# A nanobody against a Parcubacteria ribosomal subunit interface protein

Our target is a ribosomal subunit interface protein from the Parcubacteria group, or possibly one domain of it.

Target sequence: MDIRIKTTDYSMPLEVADYLDQRIAAVEKLLSDDAATARCEVEVGRAAGHSQQGDVWRAEFIVIREGERSVAVATGESVNAAIDLAKDEILQQLRKNKGRNQTLAKRLGGRFKKWTRLGE

Starting nanobody: QVQLQESGGGLVQPGGSLRLSCAASGSISGLSILGWYRQAPGKQRELVAAITSSGRRIYADSVKGRFTISRDNAKNTVYLQMNSLKPEDTAVYYCTAYDNVTFTSYWGQGTQVTVSS

This is the structural model for those sequences.
Amino acid sequence: MDIRIKTTDYSMPLEVADYLDQRIAAVEKLLSDDAATARCEVEVGRAAGHSQQGDVWRAEFIVIREGERSVAVATGESVNAAIDLAKDEILQQLRKNKGRNQTLAKRLGGRFKKWTRLGE
Amino acid sequence: QVQLQESGGGLVQPGGSLRLSCAASGSISGLSILGWYRQAPGKQRELVAAITSSGRRIYADSVKGRFTISRDNAKNTVYLQMNSLKPEDTAVYYCTAYDNVTFTSYWGQGTQVTVSS
């Protein structure tokens, strides 16, 4: 999986970077076979100009695979809380899209597998 | 306990290159993440680059494409290759490590990098 991590006006502590790495690993595991061609972009930092009381941290996951783009954004009281919430949301979206994509692939694969073998 | 010692700092012209080394007194293979921070006068210490035990690399935006972090577990050494150096890269550079089993951070004493004509 192609992984890109960005911070904006935030000097990420190593313990946070380690925490984030474990959550990216969970995304990669969910993607399984699709991970080889997927891209995961993560941004972490303070929520600019949109802080609710106590929710001053923002995390964003973007997962791009097979022409599909999934985006999850969360805020939290701590950087790790924002990371966890964004990770849970991106995993939920990817699980939903995985079921949808498998259903579509089964319908198209049945027709195109036979046709695209070129001679069958 | 792990002790970290930086080397390779110095004076370099803009556009030049330096390679920082960080020697560890013990094995680095079990540490969850290793990194480099820098602190310029009057500024907060900032993360420059990090490398995880799985080999994932994290860079500050200001250094992406110019700096490369690497590790050599057999030599218990972490490296920072710094290319296309700019005056704004002038800082003290600190090697650091984090052990997520003991929740312990380790820091070197720092090495000065000065980018000036």
């Amino acid at each position: 999986m192609d992984i890109r991590i960005k911070t904006t006006d935030y000097s990420m502590p190593l313990e946070v970077a380690d925490y984030l790495d474990q959550r990216i690993a969970a995304v990669e595991k969910l993607l399984s076979d699709d991970a080889a061609t997927a891209r995961c972009e993560v941004e972490v930092g303070r929520a600019a100009g949109h802080s609710q009381q106590g929710d001053v941290w923002r995390a964003e996951f973007i997962v791009i695979r097979e022409g599909e783009r999934s985006v999850a954004v969360a805020t939290g009281e701590s950087v790790n809380a924002a990371i966890d919430l964004a990770k849970d949301e991106i995993l939920q979206q990817l699980r939903k899209n995985k079921g949808r994509n498998q259903t579509l692939a089964k319908r198209l694969g049945g027709r195109f597998k036979k046709w695209t073998r070129l001679g069958e | 306990q792990v002790q970290l010692q930086e080397s390779g700092g110095g004076l370099v012209q803009p556009g030049g290159s330096l390679r920082l080394s960080c020697a560890a007194s013990g094995s680095i293979s079990g540490l969850s993440i290793l990194g480099w921070y820098r602190q310029a006068p009057g500024k907060q210490r900032e993360l420059v680059a990090a490398i995880t035990s799985s080999g994932r690399r994290i860079y500050a935006d200001s250094v992406k494409g110019r700096f490369t972090i690497s590790r050599d577990n057999a030599k218990n050494t972490v490296y920072l290759q710094m290319n296309s150096l700019k005056p704004e890269d002038t800082a003290v550079y600190y090697c650091t490590a984090y052990d997520n089993v003991t929740f312990t951070s380790y820091w070197g004493q720092g090495t000065q990098v000065t980018v000036s004509s």

The site runs from a target strand carrying Ile3 and Ile5, through a loop from Ser11 to Pro13, into a helix. That helix mixes the nonpolar Leu14, Ala17, Ile24 and Ala25 with the acidic Glu15, Asp18, Asp21 and Glu28.

Every structure and binding effect here comes from prediction, not measurement. Numbering is sequential along each chain, with no antibody scheme. Each design makes substitutions in the template, our best nanobody up to that point.

## CDR1 and the start of the helix

We begin with S32G and I33S. With this pair, predicted binding improves. The nanobody's Ile33 lies against target Leu14, Ala17 and Asp18. Serine keeps the Leu14 contact and hydrogen-bonds to Asp18, while position 32 only grazes Asp18 before and after. Nanobody Thr52 and Ser54 also gain hydrogen bonds to target Asp21. A small hydroxyl plausibly suits this acidic neighborhood, though we cannot divide the credit between the substitutions. Both enter the template.

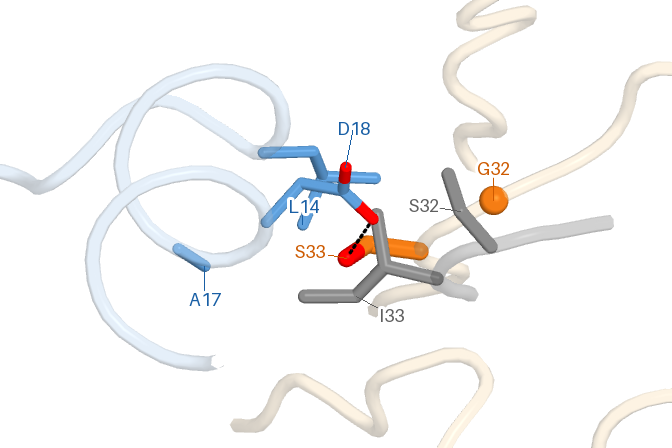
S32G and I33S beside target Leu14, Ala17 and Asp18, with old side chains in gray, new ones in orange and target residues in blue. Each close-up shows one of several predicted models, with close polar atoms joined by dashes; the text counts only contacts that most of the models share.

## CDR2 and CDR3 along the helix

The nanobody with R57T and F103G is a stronger predicted binder than the template. Neither original residue has a steady target contact. Afterward, Thr57 just brushes target Ile5 and Gly103 still has no partner, so the contacts do not explain the gain. We carry both forward.

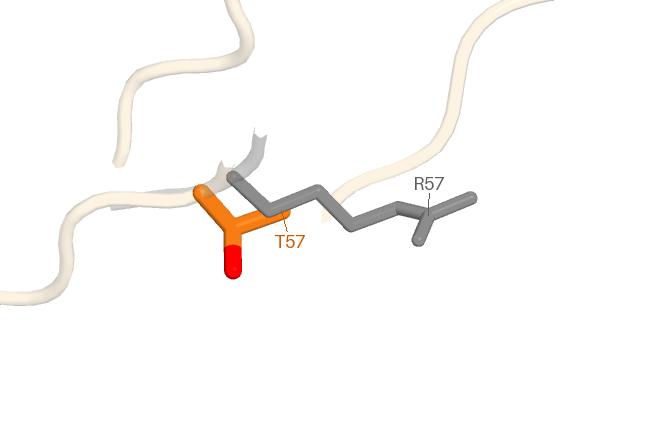
R57T, with no target residue near enough to draw.

For predicted binding, T52N is strongly detrimental. The nanobody's Thr52 both hydrogen-bonds to target Asp21 and rests against it; asparagine keeps only the hydrogen bond. Nanobody Ser54 also loses its bond to Asp21, and Arg56 its contact with target Ile24. Threonine's compact, branched shape probably helps seat CDR2 on the helix. We keep it.

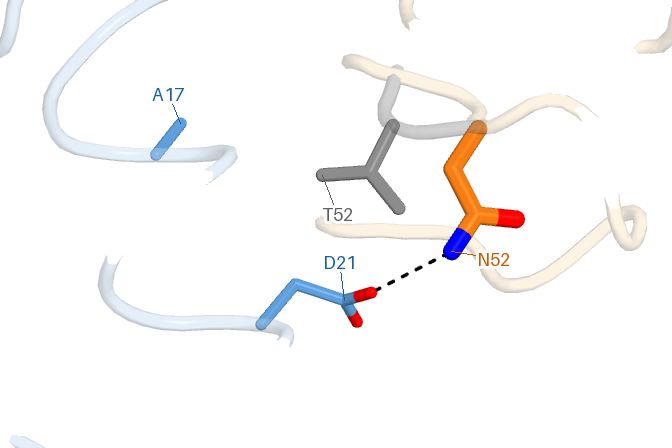
T52N with target Ala17 and Asp21.

Next is S54D, which in the model seems to hurt binding badly. The nanobody's Ser54 hydrogen-bonds to target Asp21, whereas aspartate puts a negative charge close to that carboxylate. Trading a hydrogen bond for repulsion is the likely cause, and the template stands.

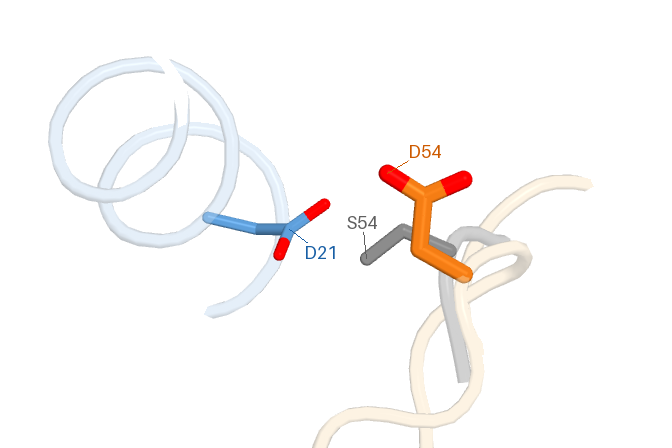
S54D beside target Asp21.

Predicted binding strength for the Y98V and N100H variant is far lower than for the template. The nanobody's Tyr98 covers target Leu14, Glu15 and Asp18, and the shorter valine no longer reaches Asp18. At position 100, asparagine only skims Asp18, while histidine hydrogen-bonds to it and touches target Gln22. Losing the broad aromatic ring may outweigh those gains, but either substitution could be responsible. Neither is kept.

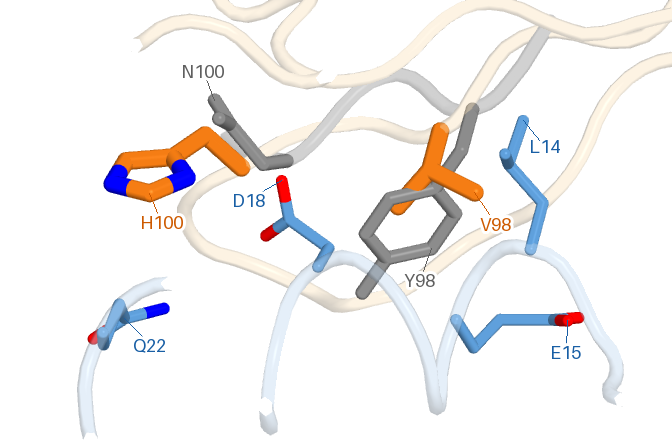
Y98V and N100H with target Leu14, Glu15, Asp18 and Gln22.

With S54R, predicted binding improves. In place of serine's hydrogen bond, the nanobody's arginine forms a salt bridge with target Asp21 and lies along Asp21 and Ala25. Nearby, nanobody Ser33 shifts its hydrogen bond to the backbone of target Asp18, Thr52 meets target Ala17, and Arg56 bonds to the Asp21 backbone. Serine, aspartate and arginine together suggest that this position rewards a partner complementary to Asp21, with arginine's length adding surface contact. This design becomes the template.

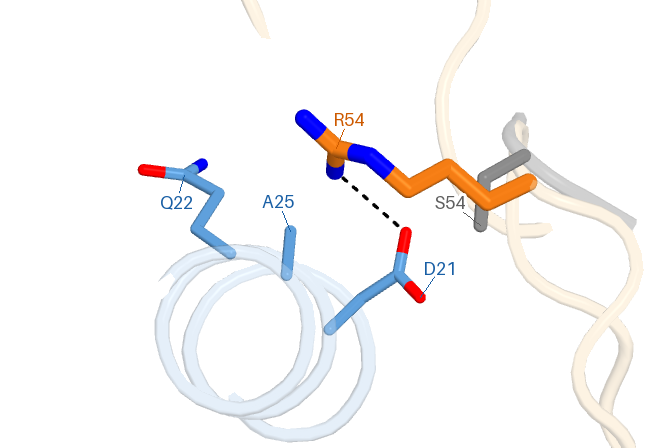
S54R with target Asp21, Gln22 and Ala25.

## The edges of the interface

The nanobody with L34I is a much weaker predicted binder than the template. Both leucine and isoleucine make only glancing contact with target Leu14. Yet nanobody Arg54 loses its salt bridge to target Asp21, and Ser33 its bond to the Asp18 backbone. Branching closer to the main chain may reposition the loops, an indirect effect of a seemingly conservative substitution. Leucine stays.

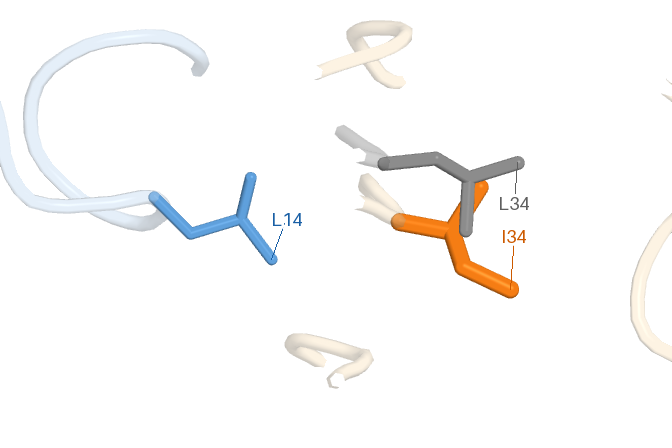
L34I near target Leu14.

For predicted binding, G55R with S105D is about neutral. Neither nanobody position holds a steady target contact before or after, so the new charges presumably have little to act on. The template is unchanged.

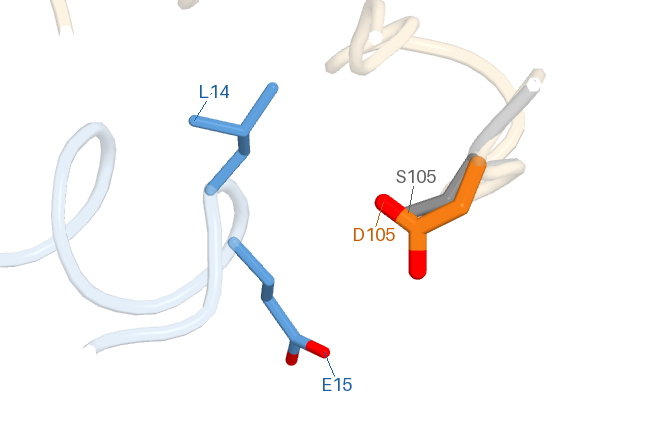
S105D with target Leu14 and Glu15.

## CDR2 between the helix and the strand

Now take G32S with R54K, which in the model seems to hurt binding greatly. Nanobody position 32 still only grazes target Asp18. Lys54 touches target Gln22 and Ala25 but lacks arginine's salt bridge to Asp21, and nanobody Leu47 loses its hold on target Ser11. Positive charge alone may be insufficient without arginine's broad hydrogen-bonding tip, although G32S could contribute. We keep neither.

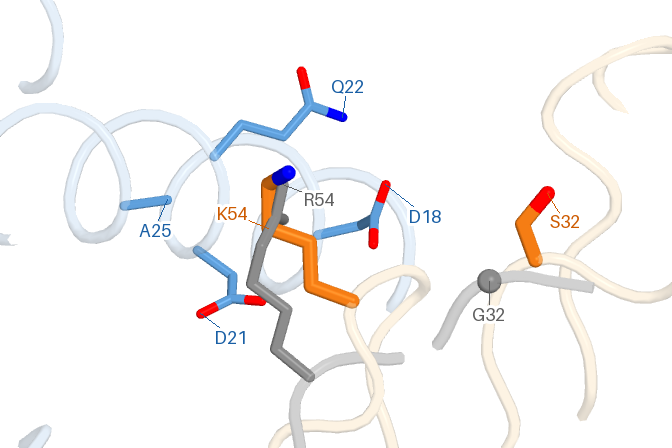
R54K and G32S with target Asp18, Asp21, Gln22 and Ala25.

Computed binding strength for the R54L and N100K variant falls far below the template's. The nanobody's Leu54 still touches target Asp21, but cannot form the salt bridge and misses Ala25. In the current template, Asn100 hydrogen-bonds to target Asp18; lysine hardly reaches that residue, despite its opposite charge. Both positions give up a polar interaction, so either could account for the drop. The template stands.

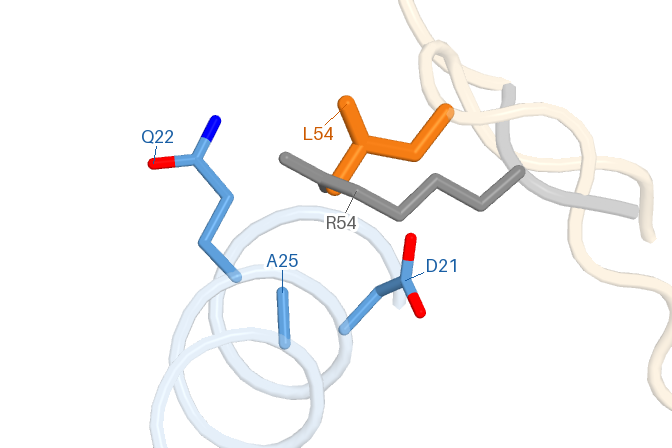
R54L with target Asp21, Gln22 and Ala25.

With G32E and R56Y, predicted binding suffers severely. The nanobody's Arg56 lies against target Ile3 and Ile24 and forms salt bridges with Asp21 and Glu28. Tyrosine retains the nonpolar contacts and hydrogen-bonds to Glu28, but offers no positive charge. Glu32, meanwhile, loses glycine's faint contact with target Asp18 and adds negative charge facing an acidic target. Poorer charge matching is a reasonable reading, with neither substitution isolated. Both are dropped.

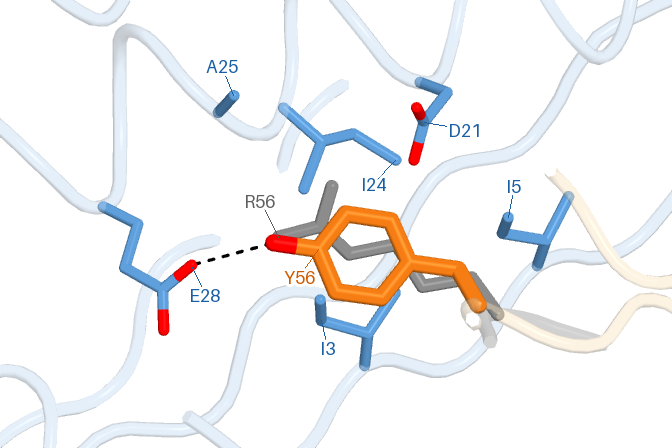
R56Y with target Ile3, Ile5, Asp21, Ile24, Ala25 and Glu28.

The nanobody with R54S and I58L is a far weaker predicted binder than the template. Ser54 returns to a simple hydrogen bond with target Asp21, giving up the salt bridge. The nanobody's Ile58 spans target Ile5 and Ala17, while leucine reaches only Ile5. We have already seen arginine favored over serine at 54, so leucine's own cost is uncertain. Neither goes forward.

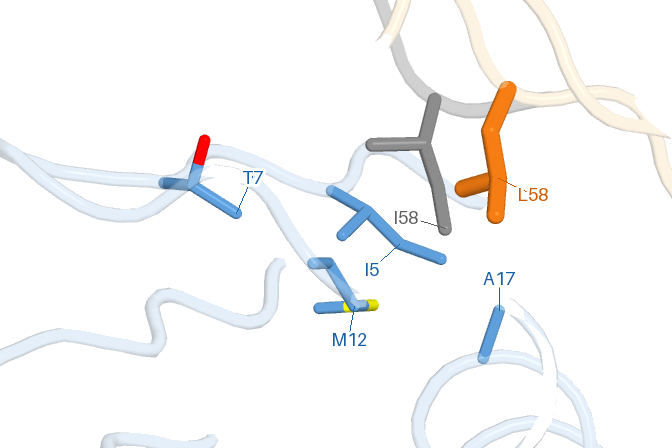
I58L with target Ile5, Thr7, Met12 and Ala17.

## Around target Asp18 and the Ser11 loop

For predicted binding, S33G with L34I is highly detrimental. The nanobody's Ser33 rests against target Leu14 and bonds to the Asp18 backbone; glycine loses that bond and scarcely meets Leu14. Position 34 remains in marginal contact with Leu14. Because L34I fares very poorly by itself, we cannot assign the loss to glycine. The template stays.

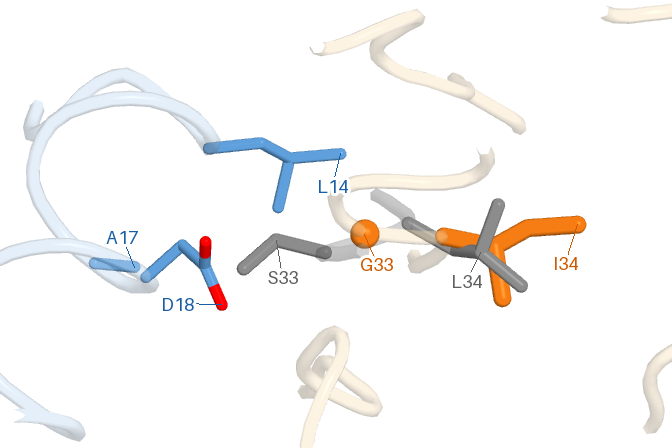
S33G and L34I with target Leu14, Ala17 and Asp18.

Then comes T57D, which in the model seems to hurt binding. Threonine's light touch on target Ile5 disappears, and aspartate finds no partner. Elsewhere, nanobody Leu47 lets go of target Ser11 as Arg45 bonds to it, and Ser33 loses its bond to the Asp18 backbone. This suggests a shifted pose, though the local contacts do not say why. We retain threonine.

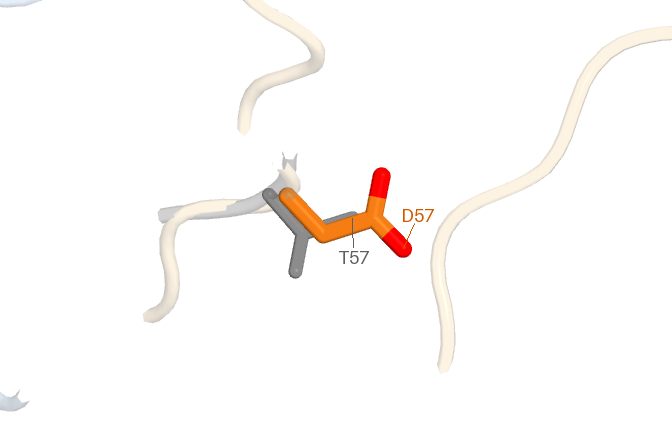
T57D, with the old binder laid onto the new pose and no target residue close enough to draw.

Predicted binding strength for the S33H variant is much lower than for the template. Histidine touches and hydrogen-bonds to target Asp18, but gives up serine's Leu14 contact and its bond to the Asp18 backbone. Nanobody Thr52 also loses contact with target Ala17. The ring may be too bulky to let the neighboring loop settle against the helix. Serine stays.

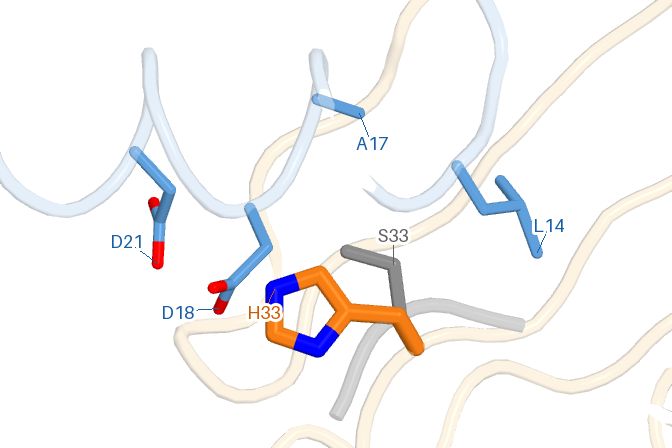
S33H with target Leu14, Ala17, Asp18 and Asp21.

With S33I and R54K, predicted binding suffers heavily. The nanobody's Ile33 again covers target Leu14, Ala17 and Asp18, but has no hydroxyl for serine's hydrogen bond. Lys54 makes no steady contact where arginine engages target Asp21 and Ala25, and nanobody Thr52 loses its hydrogen bond to Asp21. This fits a preference for serine at 33 and arginine at 54, without separating the two. Neither substitution is adopted.

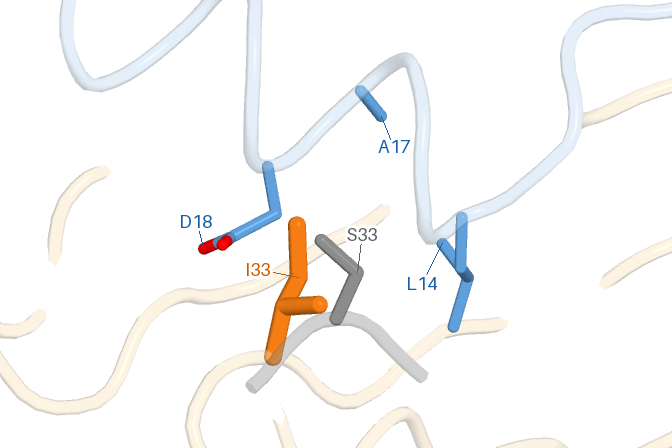
S33I with target Leu14, Ala17 and Asp18.

## What this target wants

The best design carries S32G, I33S, S54R, R57T and F103G. It is predicted to bind far better than the starting nanobody, with a confidently modelled interface.

Final nanobody: QVQLQESGGGLVQPGGSLRLSCAASGSISGLGSLGWYRQAPGKQRELVAAITSRGRTIYADSVKGRFTISRDNAKNTVYLQMNSLKPEDTAVYYCTAYDNVTGTSYWGQGTQVTVSS

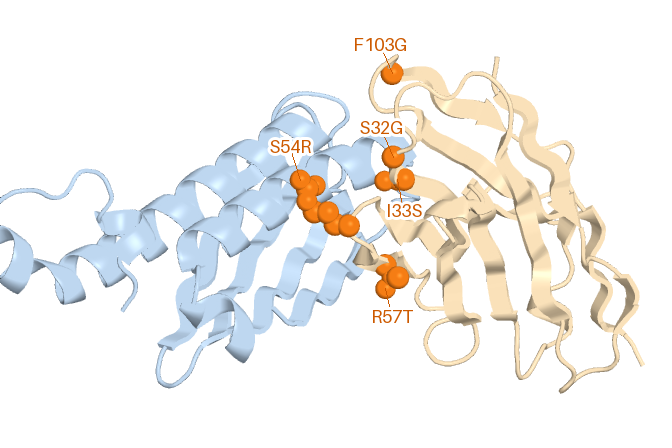
The whole final complex, with the target in pale blue, the binder in pale orange and side chains that differ from the start as orange spheres.

The predictions favor a CDR2 built around target Asp21. Nanobody Thr52 supplies a compact hydroxyl, Arg54 a salt bridge, and Arg56 salt bridges to both Asp21 and Glu28. The arginines also cover nonpolar target surface: Ala25 for Arg54, and Ile3 and Ile24 for Arg56. Nanobody Ile58 adds a hydrophobic contact across target Ile5 and Ala17.

Near target Leu14 and Asp18, the favored nanobody has a small polar serine at 33, aromatic Tyr98 and hydrogen-bonding Asn100. Framework residues Tyr37 and Leu47, never varied, hold the target from Ser11 to Leu14. The evidence for positions 56, 58, 98 and 100 rests on contacts and paired substitutions, so it is less direct.

The predictions argue against aspartate at nanobody positions 54 and 57, histidine at 33, asparagine at 52 and isoleucine at 34. Lysine also looks a poor stand-in for Arg54, though it appears only in pairs. Positive charge seems to pay where its side chain can reach a target carboxylate, and shape matters even at positions that hardly meet the target.